# Fitting a helical minibinder to cytochrome b5 domain-containing protein 1

How can two helices cover a surface where oily and aromatic side chains lie among charged groups and exposed backbone? Burying nonpolar surface pays, but polar groups stripped of water need new partners. This site on cytochrome b5 domain-containing protein 1 poses that problem to a 68-residue binder. All structures and binding outcomes here are model predictions, with nothing measured in an assay.

Target sequence: MNNDDDQLDKKWTYYAPFEVVIHNTPEDCWVSFLGKVFDVTPIVERHRNERCVLPLLAMAGKDITQWFDEATGDIQHYVHPETGCRVPYCPHGPIPDVSVQVPATDWKPLDRPPWWMDEQYQIGLLTKRVRPLRVVNMVAPFFKEVLINVCCEDNFYRIQERYNLFNSDAGSYTWRYKSKNIDMNKTMEENGILDERDTFTRLGLPQNYYVPSVFLYYNDDLKYCDFDDDECEPLPSDFGLCCMKSRF

Starting binder: SERREFMRKIRKEIKQLRRWVREIESEMEENPGEYSEEEMELAREQIEYFQERAEQLAALLRKLERQS

Computed backbone of the complex, before any changes:
């Protein structure tokens, strides 16, 4: 999707299907389609008690890409066998903004884009791939390894937001991978944390046999310090039990 | 090659984990009485974690080597 006209500060958030599915009530209703995530709650409310909302509610929290033509981004159409007209194809039932058209001299088309072409309802993009990531906190008083699922398009500021659901510490961490500081503005792949799962499948190994690890350090007093590929970095000055500064 | 570079990264990670184990062990041996019983137990748990991770990665490396 391209939304870069005059959107200097606009970036779409990426969501995974497991994040979409929890928004499945009339009061909090999301759908995904054609790689987009829409909050359709205002549409459901506008059409409360109308029959046209029922197909949308039946698919609350689910992907409805099959309703749409990928080439045009519009609802699918067919040629009606009795009229010869190109009409919307709605085997799921009519939905809001699909008008039942009867050709007449005074008929007026919808005076706004249909909701599926209206970016005001779009809240993000559907991730192309969910990736697991192992986050190891090297400085917590209690050892903590957390396995999180992230979107492959996430930068590490977003990954940090996801991690913070498991850690209420207000403190700031330095994120490290393979003895180098992670660039928080970059994705896992851009930081060299490659997705090896397809390679494992090709080799006949379990796809999830290796989950990459990233390590969290406190008060980056190594702020320098990318080590050579052949070097091991020392334990942080506060290894995961509390401060032991004598080793530095 | 892609496979060789991955294996090199795995070897480095194993070496890193084992170094951390040695450093924790050395700290505990060189500084008896500076840590509470709770801190010593957490250190043992962390050693066990790093050792298990290193063994899992070593097993992966052996599987990759056999496929060459």
């Amino acid at each position: 999707m391209n939304n870069d006209d005059d959107q200097l500060d606009k970036k779409w958030t990426y969501y995974a299907p497991f994040e979409v599915v929890i928004h499945n009530t009339p009061e909090d209703c999301w759908v995904s389609f054609l790689g987009k995530v829409f909050d359709v709650t205002p549409i459901v409310e506008r059409h409360r008690n109308e029959r046209c909302v029922l197909p949308l509610l039946a698919m609350a929290g689910k992907d409805i890409t099959q309703w749409f033509d990928e080439a045009t981004g519009d609802i699918q159409h067919y040629v009606h066998p009795e009229t010869g007209c190109r009409v919307p194809y709605c085997p799921h039932g009519p939905i809001p903004d699909v008008s039942v058209q009867v050709p007449a001299t005074d008929w007026k088309p919808l005076d706004r884009p249909p909701w599926w072409m209206d970016e005001q309802y779009q809240i993000g993009l559907l991730t192309k791939r969910v990736r697991p990531l192992r986050v190891v906190n090297m400085v917590a008083p209690f050892f903590k390894e957390v396995l999180i699922n992230v979107c492959c398009e996430d930068n590490f500021y977003r990954i940090q937001e996801r991690y913070n659901l498991f850690n209420s510490d207000a403190g700031s961490y330095t994120w490290r991978y393979k003895s180098k500081n992670i660039d928080m503005n970059k994705t896992m792949e851009e930081n060299g944390i490659l997705d090896e799962r397809d390679t494992f499948t090709r080799l006949g190994l379990p796809q999830n046999y290796y989950v990459p690890s990233v390590f969290l350090y406190y008060n980056d007093d190594l702020k320098y310090c990318d080590f050579d590929d052949d070097e091991c970095e020392p334990l942080p000055s506060d290894f995961g039990l509390c401060c032991m500064k004598s080793r530095f | 090659s892609e496979r060789r570079e991955f294996m090199r990264k795995i070897r480095k990670e194993i070496k890193q984990l084992r170094r951390w184990v040695r450093e924790i062990e050395s700290e505990m041996e060189e500084n008896p009485g500076e840590y509470s019983e709770e801190e010593m137990e957490l250190a043992r748990e962390q050693i066990e974690y790093f050792q298990e991770r290193a063994e899992q990665l070593a097993a992966l490396l052996r599987k990759l080597e056999r496929q060459s």

Each trial alters the incumbent, the best design so far, and is judged against it. Residues numbered up to 68 are the binder's; higher numbers are the target's.

## Trial 1: R53G

Problem: What happens when R53, in helix 2, becomes glycine?

Solution: The design is a much poorer predicted binder. R53 lies against target R134 despite their like charges, and with glycine the model cannot place the binder reliably. Losing that contact and destabilizing the helix may outweigh any relief from repulsion.

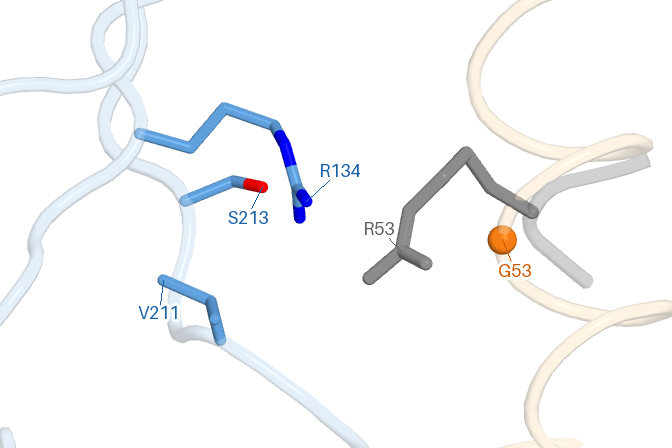
R53G near target R134, V211 and S213, with the old side chain gray, the new one orange and target residues blue. Here and below, any dashes link polar atoms that lie close in one sampled model; a bond that most other predictions lack is treated as absent in the text.

## Trial 2: F6Y

Problem: How does F6Y, adding a hydroxyl in helix 1, fare?

Solution: By the model, binding is far less likely. F6 nestles against target E196, F200 and Y210. Tyrosine hydrogen-bonds to E196 but leaves both aromatic rings, while binder I10 and L60 also lose Y210. The polar bond seems a poor trade for that nonpolar contact.

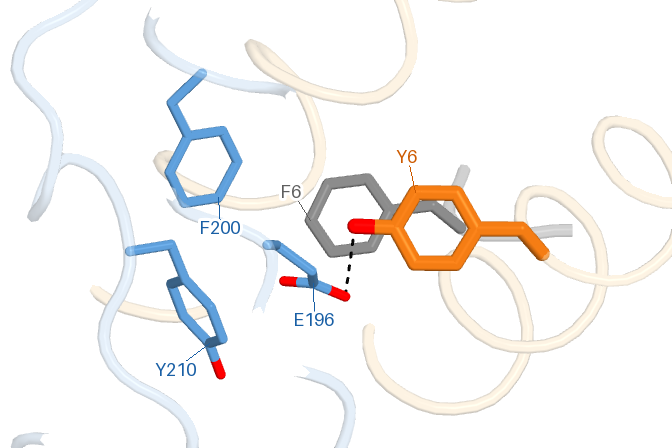
F6Y with target E196, F200 and Y210.

## Trial 3: K9T

Problem: What follows from K9T, a shorter, neutral side chain in helix 1?

Solution: This is a better predicted binder and becomes the incumbent. K9 makes a backbone hydrogen bond with target K178; threonine rests against that residue instead. Removing a positive charge beside a lysine may help, even though binder E13 loses its salt bridge to K178.

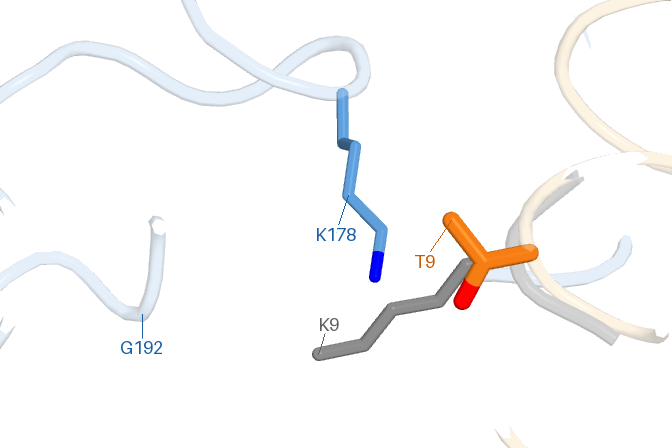
K9T with target K178 and G192.

## Trial 4: E5R/F6I/Q46A

Problem: How do E5R/F6I in helix 1 and Q46A in helix 2 combine?

Solution: The model rates binding more likely, and all three changes carry forward with K9T. Where E5 has no lasting contact, arginine reaches target L194 and forms a salt bridge with E196. I6 keeps E196 and F200, exchanging Y210 for T199, and A46 retains glutamine's contacts with F143 and F239. The charge pairing looks favorable, but no single change can take the credit.

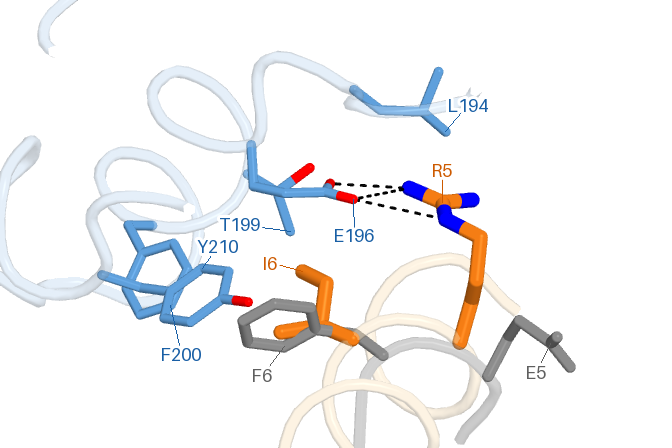
F6I and E5R with target L194, E196, T199, F200 and Y210.

## Trial 5: L42F/R53L/L60A

Problem: What does L42F/R53L/L60A do to helix 2?

Solution: It yields a poorer predicted binder. F42 spreads over target M138, F142, F143 and F239, where leucine only grazes the surface. However, L53 scarcely reaches R134, and A60 keeps Y209 while giving up F200 and Y210. Those losses may outweigh the added aromatic contact.

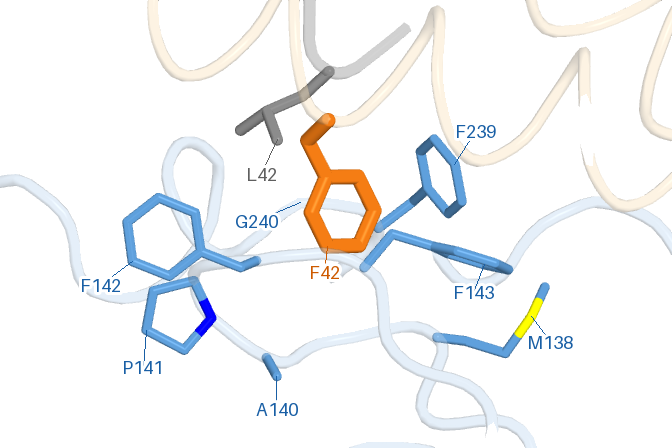
L42F with target M138, F142, F143 and F239.

## Trial 6: E2Q/E39I/Y49N

Problem: What about E2Q in helix 1 with E39I/Y49N in helix 2?

Solution: The design is far less likely to bind, by the model. Q2 keeps a hydrogen bond to target T199, but the salt bridge with R202 becomes a hydrogen bond. I39 finds F142. N49 loses tyrosine's hold on V136, F143 and E145, a plausible but unisolated cause.

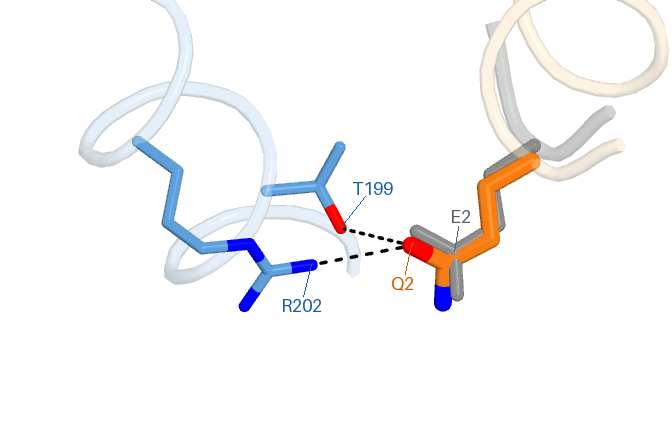
E2Q with target T199 and R202.

## Trial 7: Y49H

Problem: Can histidine stand in for Y49 in helix 2?

Solution: Y49H makes a much poorer predicted binder. Histidine preserves the hydrogen bond to target E145 but loses V136 and F143, and the binder settles differently. The position apparently needs tyrosine's larger, less polar ring too.

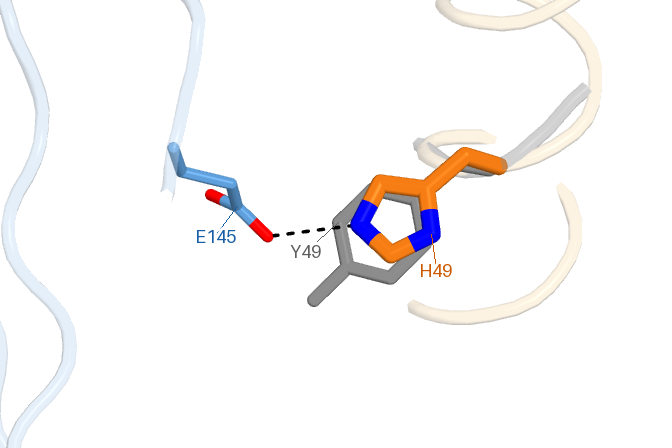
Y49H with target E145, the old binder overlaid on the new pose.

## Trial 8: R5K/K15L/E23W

Problem: How does helix 1 respond to R5K/K15L/E23W?

Solution: Binding becomes much less likely in the model. K5 stays positive yet loses target L194 and E196, and L15 loses a marginal touch on C232. W23 meets F143 and P236 in place of glutamate's contact with P234 and hydrogen bond to the L235 backbone. The binder moves, obscuring each change's share.

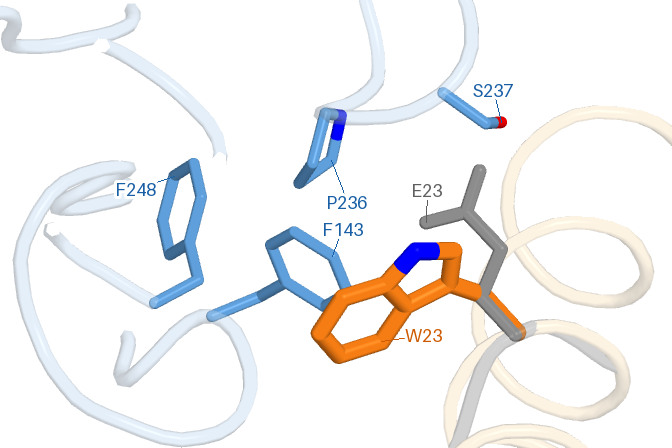
E23W with target F143, P236, S237 and F248.

## Trial 9: Y35M

Problem: What does Y35M do in the loop between the helices?

Solution: The design is about as good a predicted binder, so the incumbent stays. Tyrosine only brushes target M244 and R247, and methionine only brushes L241, suggesting a peripheral position.

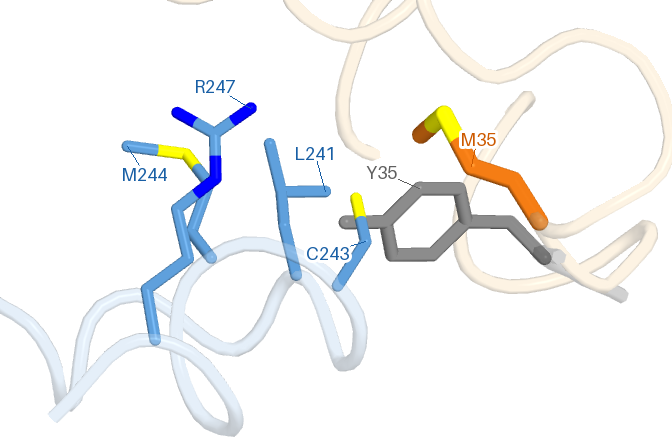
Y35M with target L241, M244 and R247.

## Trial 10: E13D/E45N/F50Y

Problem: What comes of E13D in helix 1 with E45N/F50Y in helix 2?

Solution: A far poorer predicted binder results. The shorter D13 still hydrogen-bonds to target Y210 but misses S213. Y50 keeps F143 and loses M138 and F239, perhaps because its hydroxyl suits that oily patch badly. Neither residue at position 45 makes lasting contact, and the binder repositions.

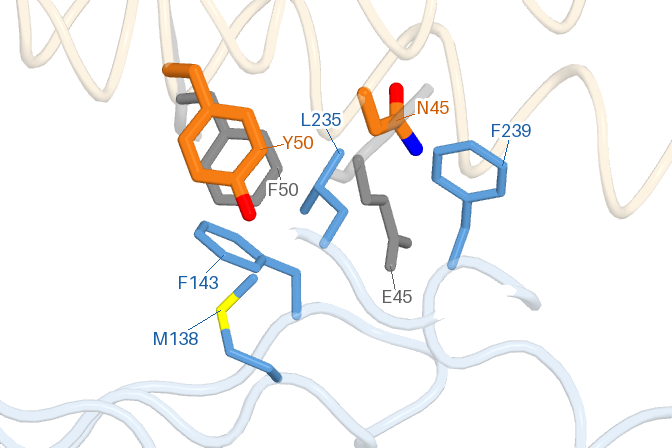
F50Y and E45N with target M138, F143, L235 and F239.

## Trial 11: E13G/R19W/E39K

Problem: How do E13G/R19W in helix 1 and E39K in helix 2 fare?

Solution: The model finds binding far less likely. Glycine cannot make E13's hydrogen bonds to target Y210 and S213, and W19 abandons arginine's contacts from C232 to P234. K39, like glutamate, only skims the target. Either helix 1 change could explain the binder's displacement.

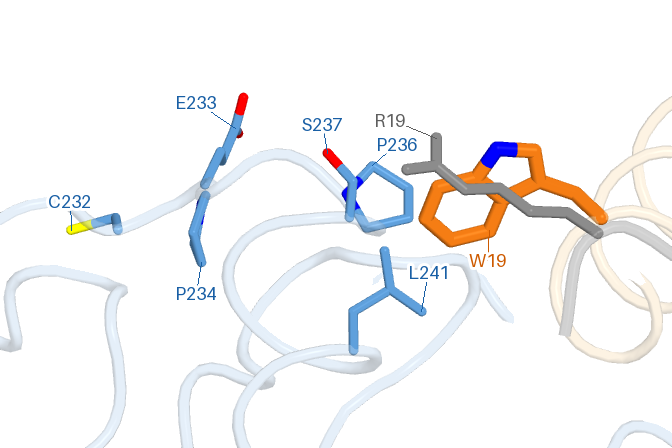
R19W with target C232, E233 and P234.

## Trial 12: E39I

Problem: What does E39I do alone?

Solution: The design is about equally likely to bind, by the model, and is not kept. Isoleucine turns a glancing contact with target M244 into a closer one, without evident benefit. This points toward E2Q or Y49N as the trouble in trial 6.

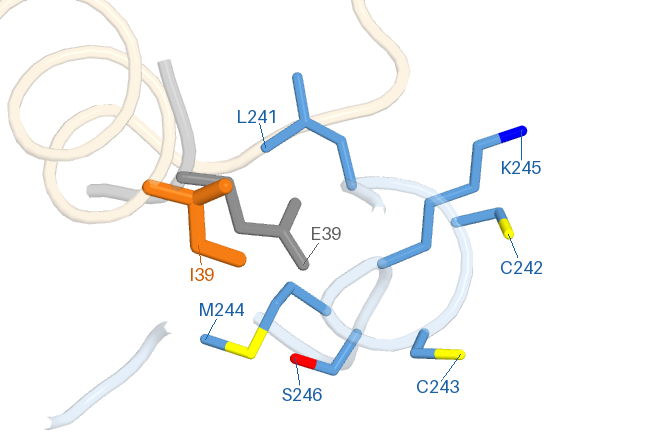
E39I with target C243, M244 and K245.

## Trial 13: R19K

Problem: Can lysine replace R19 in helix 1?

Solution: R19K is a comparable predicted binder, leaving the incumbent in place. Lysine still lies against target C232, but loses the hydrogen bond to its backbone and the contacts with E233 and P234. Those extras appear dispensable.

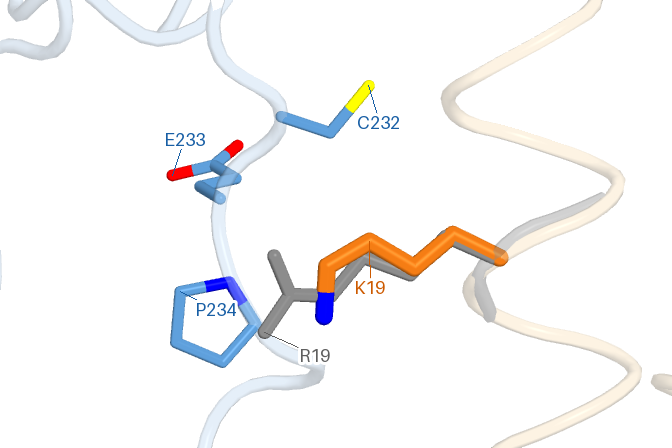
R19K with target C232, E233 and P234.

## Trial 14: E39M/L57Y/L60T

Problem: What is the effect of E39M/L57Y/L60T in helix 2?

Solution: The variant is a much poorer predicted binder. M39 meets target M244, and Y57 adds Y209 to leucine's contact with Y210. T60 touches L205 and hydrogen-bonds to Y209 but, like alanine earlier, loses F200 and Y210. The binder shifts, possibly for want of leucine's nonpolar bulk.

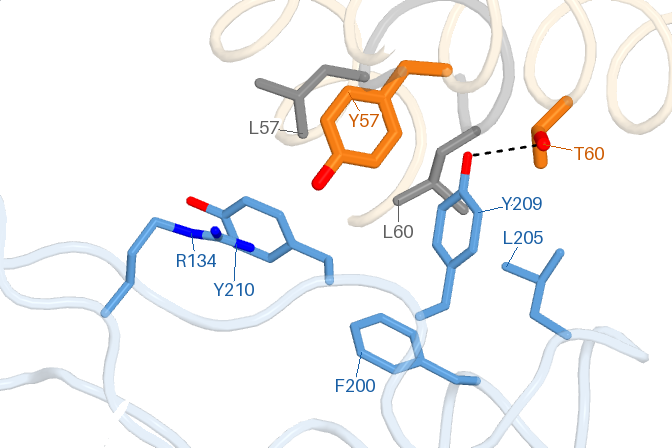
L60T and L57Y with target F200, L205, Y209 and Y210.

## Trial 15: E13N/K15V/L17F

Problem: Where does E13N/K15V/L17F take helix 1?

Solution: Binding is far less likely by the model, which finds no dependable placement. In the incumbent, E13 bonds to target Y210 and S213, while K15 and L17 have little or no target contact. Losing glutamate is a suspect, though the other changes could disturb the fold.

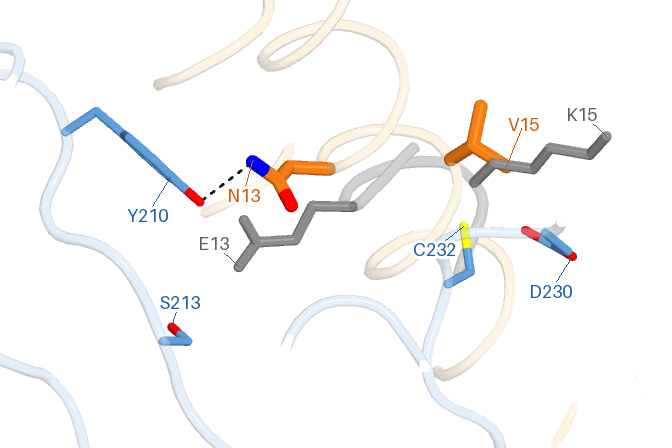
E13N and K15V with target Y210, S213, D230 and C232.

## Trial 16: E13N/E23K/A43M

Problem: What if E13N joins E23K in helix 1 and A43M in helix 2?

Solution: This is a far poorer predicted binder, with no trustworthy arrangement on the target. The changes replace E13, reverse the charge beside target P234 and L235, and enlarge an alanine that skirts M244. Every variant lacking E13 fares badly, although none changes it alone.

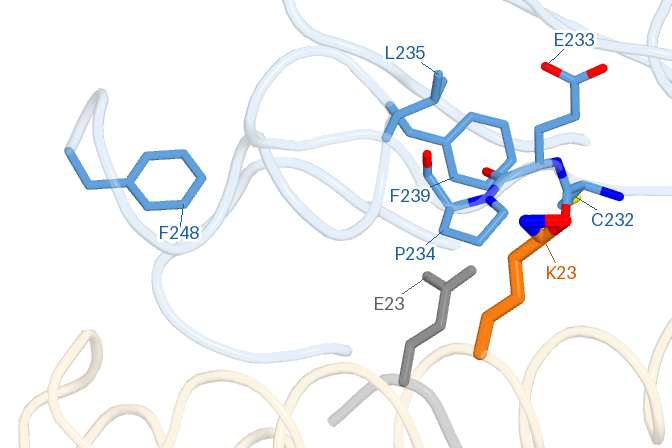
E23K with target P234, L235, F239 and F248.

## The overall best design

The incumbent from trial 4, carrying E5R/F6I/K9T/Q46A, is a far better predicted binder than the start, with a confidently modelled interface.

Final binder: SERRRIMRTIRKEIKQLRRWVREIESEMEENPGEYSEEEMELAREAIEYFQERAEQLAALLRKLERQS

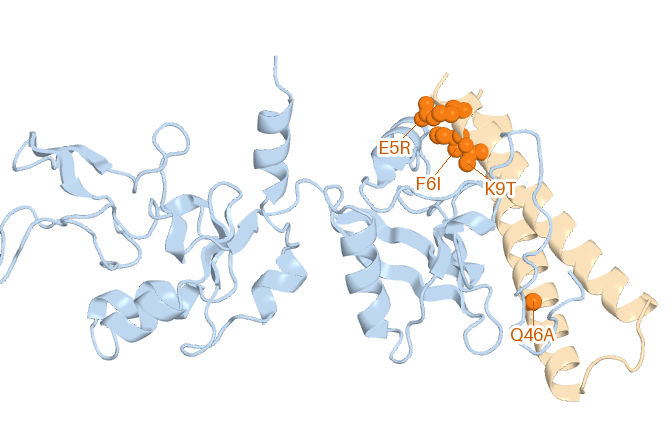
The final complex, with the target pale blue, the binder pale orange and side chains that differ from the start as orange spheres.

## What this target wants

The predictions favor nonpolar contact in two areas. Binder I6, I10, L57, L60 and L64 cover the region around target F200 and Y210. W20, I24, A46 and F50 cover the patch formed by M138, F143, L235 and F239, though W20 and I24 are never varied. Beside them, Y49 supplies both a large ring and a hydrogen bond to target E145.

Around these areas, the model favors a small neutral residue at position 9 by target K178 and keeping arginine at 53. With less certainty, it favors glutamate at 13 for Y210 and S213, arginine at 5 for E196, and glutamate at 2 for R202. Binder K12, Q16, W20 and E23 hydrogen-bond to target backbone between D228 and L235. Positions 35 and 39 tolerate methionine and isoleucine respectively, and 19 accepts lysine.

The predictions argue against tyrosine at 6, glycine at 53 and smaller polar residues at 49. Combined changes also caution against replacing E13, adding a hydroxyl at 50 or shrinking L60.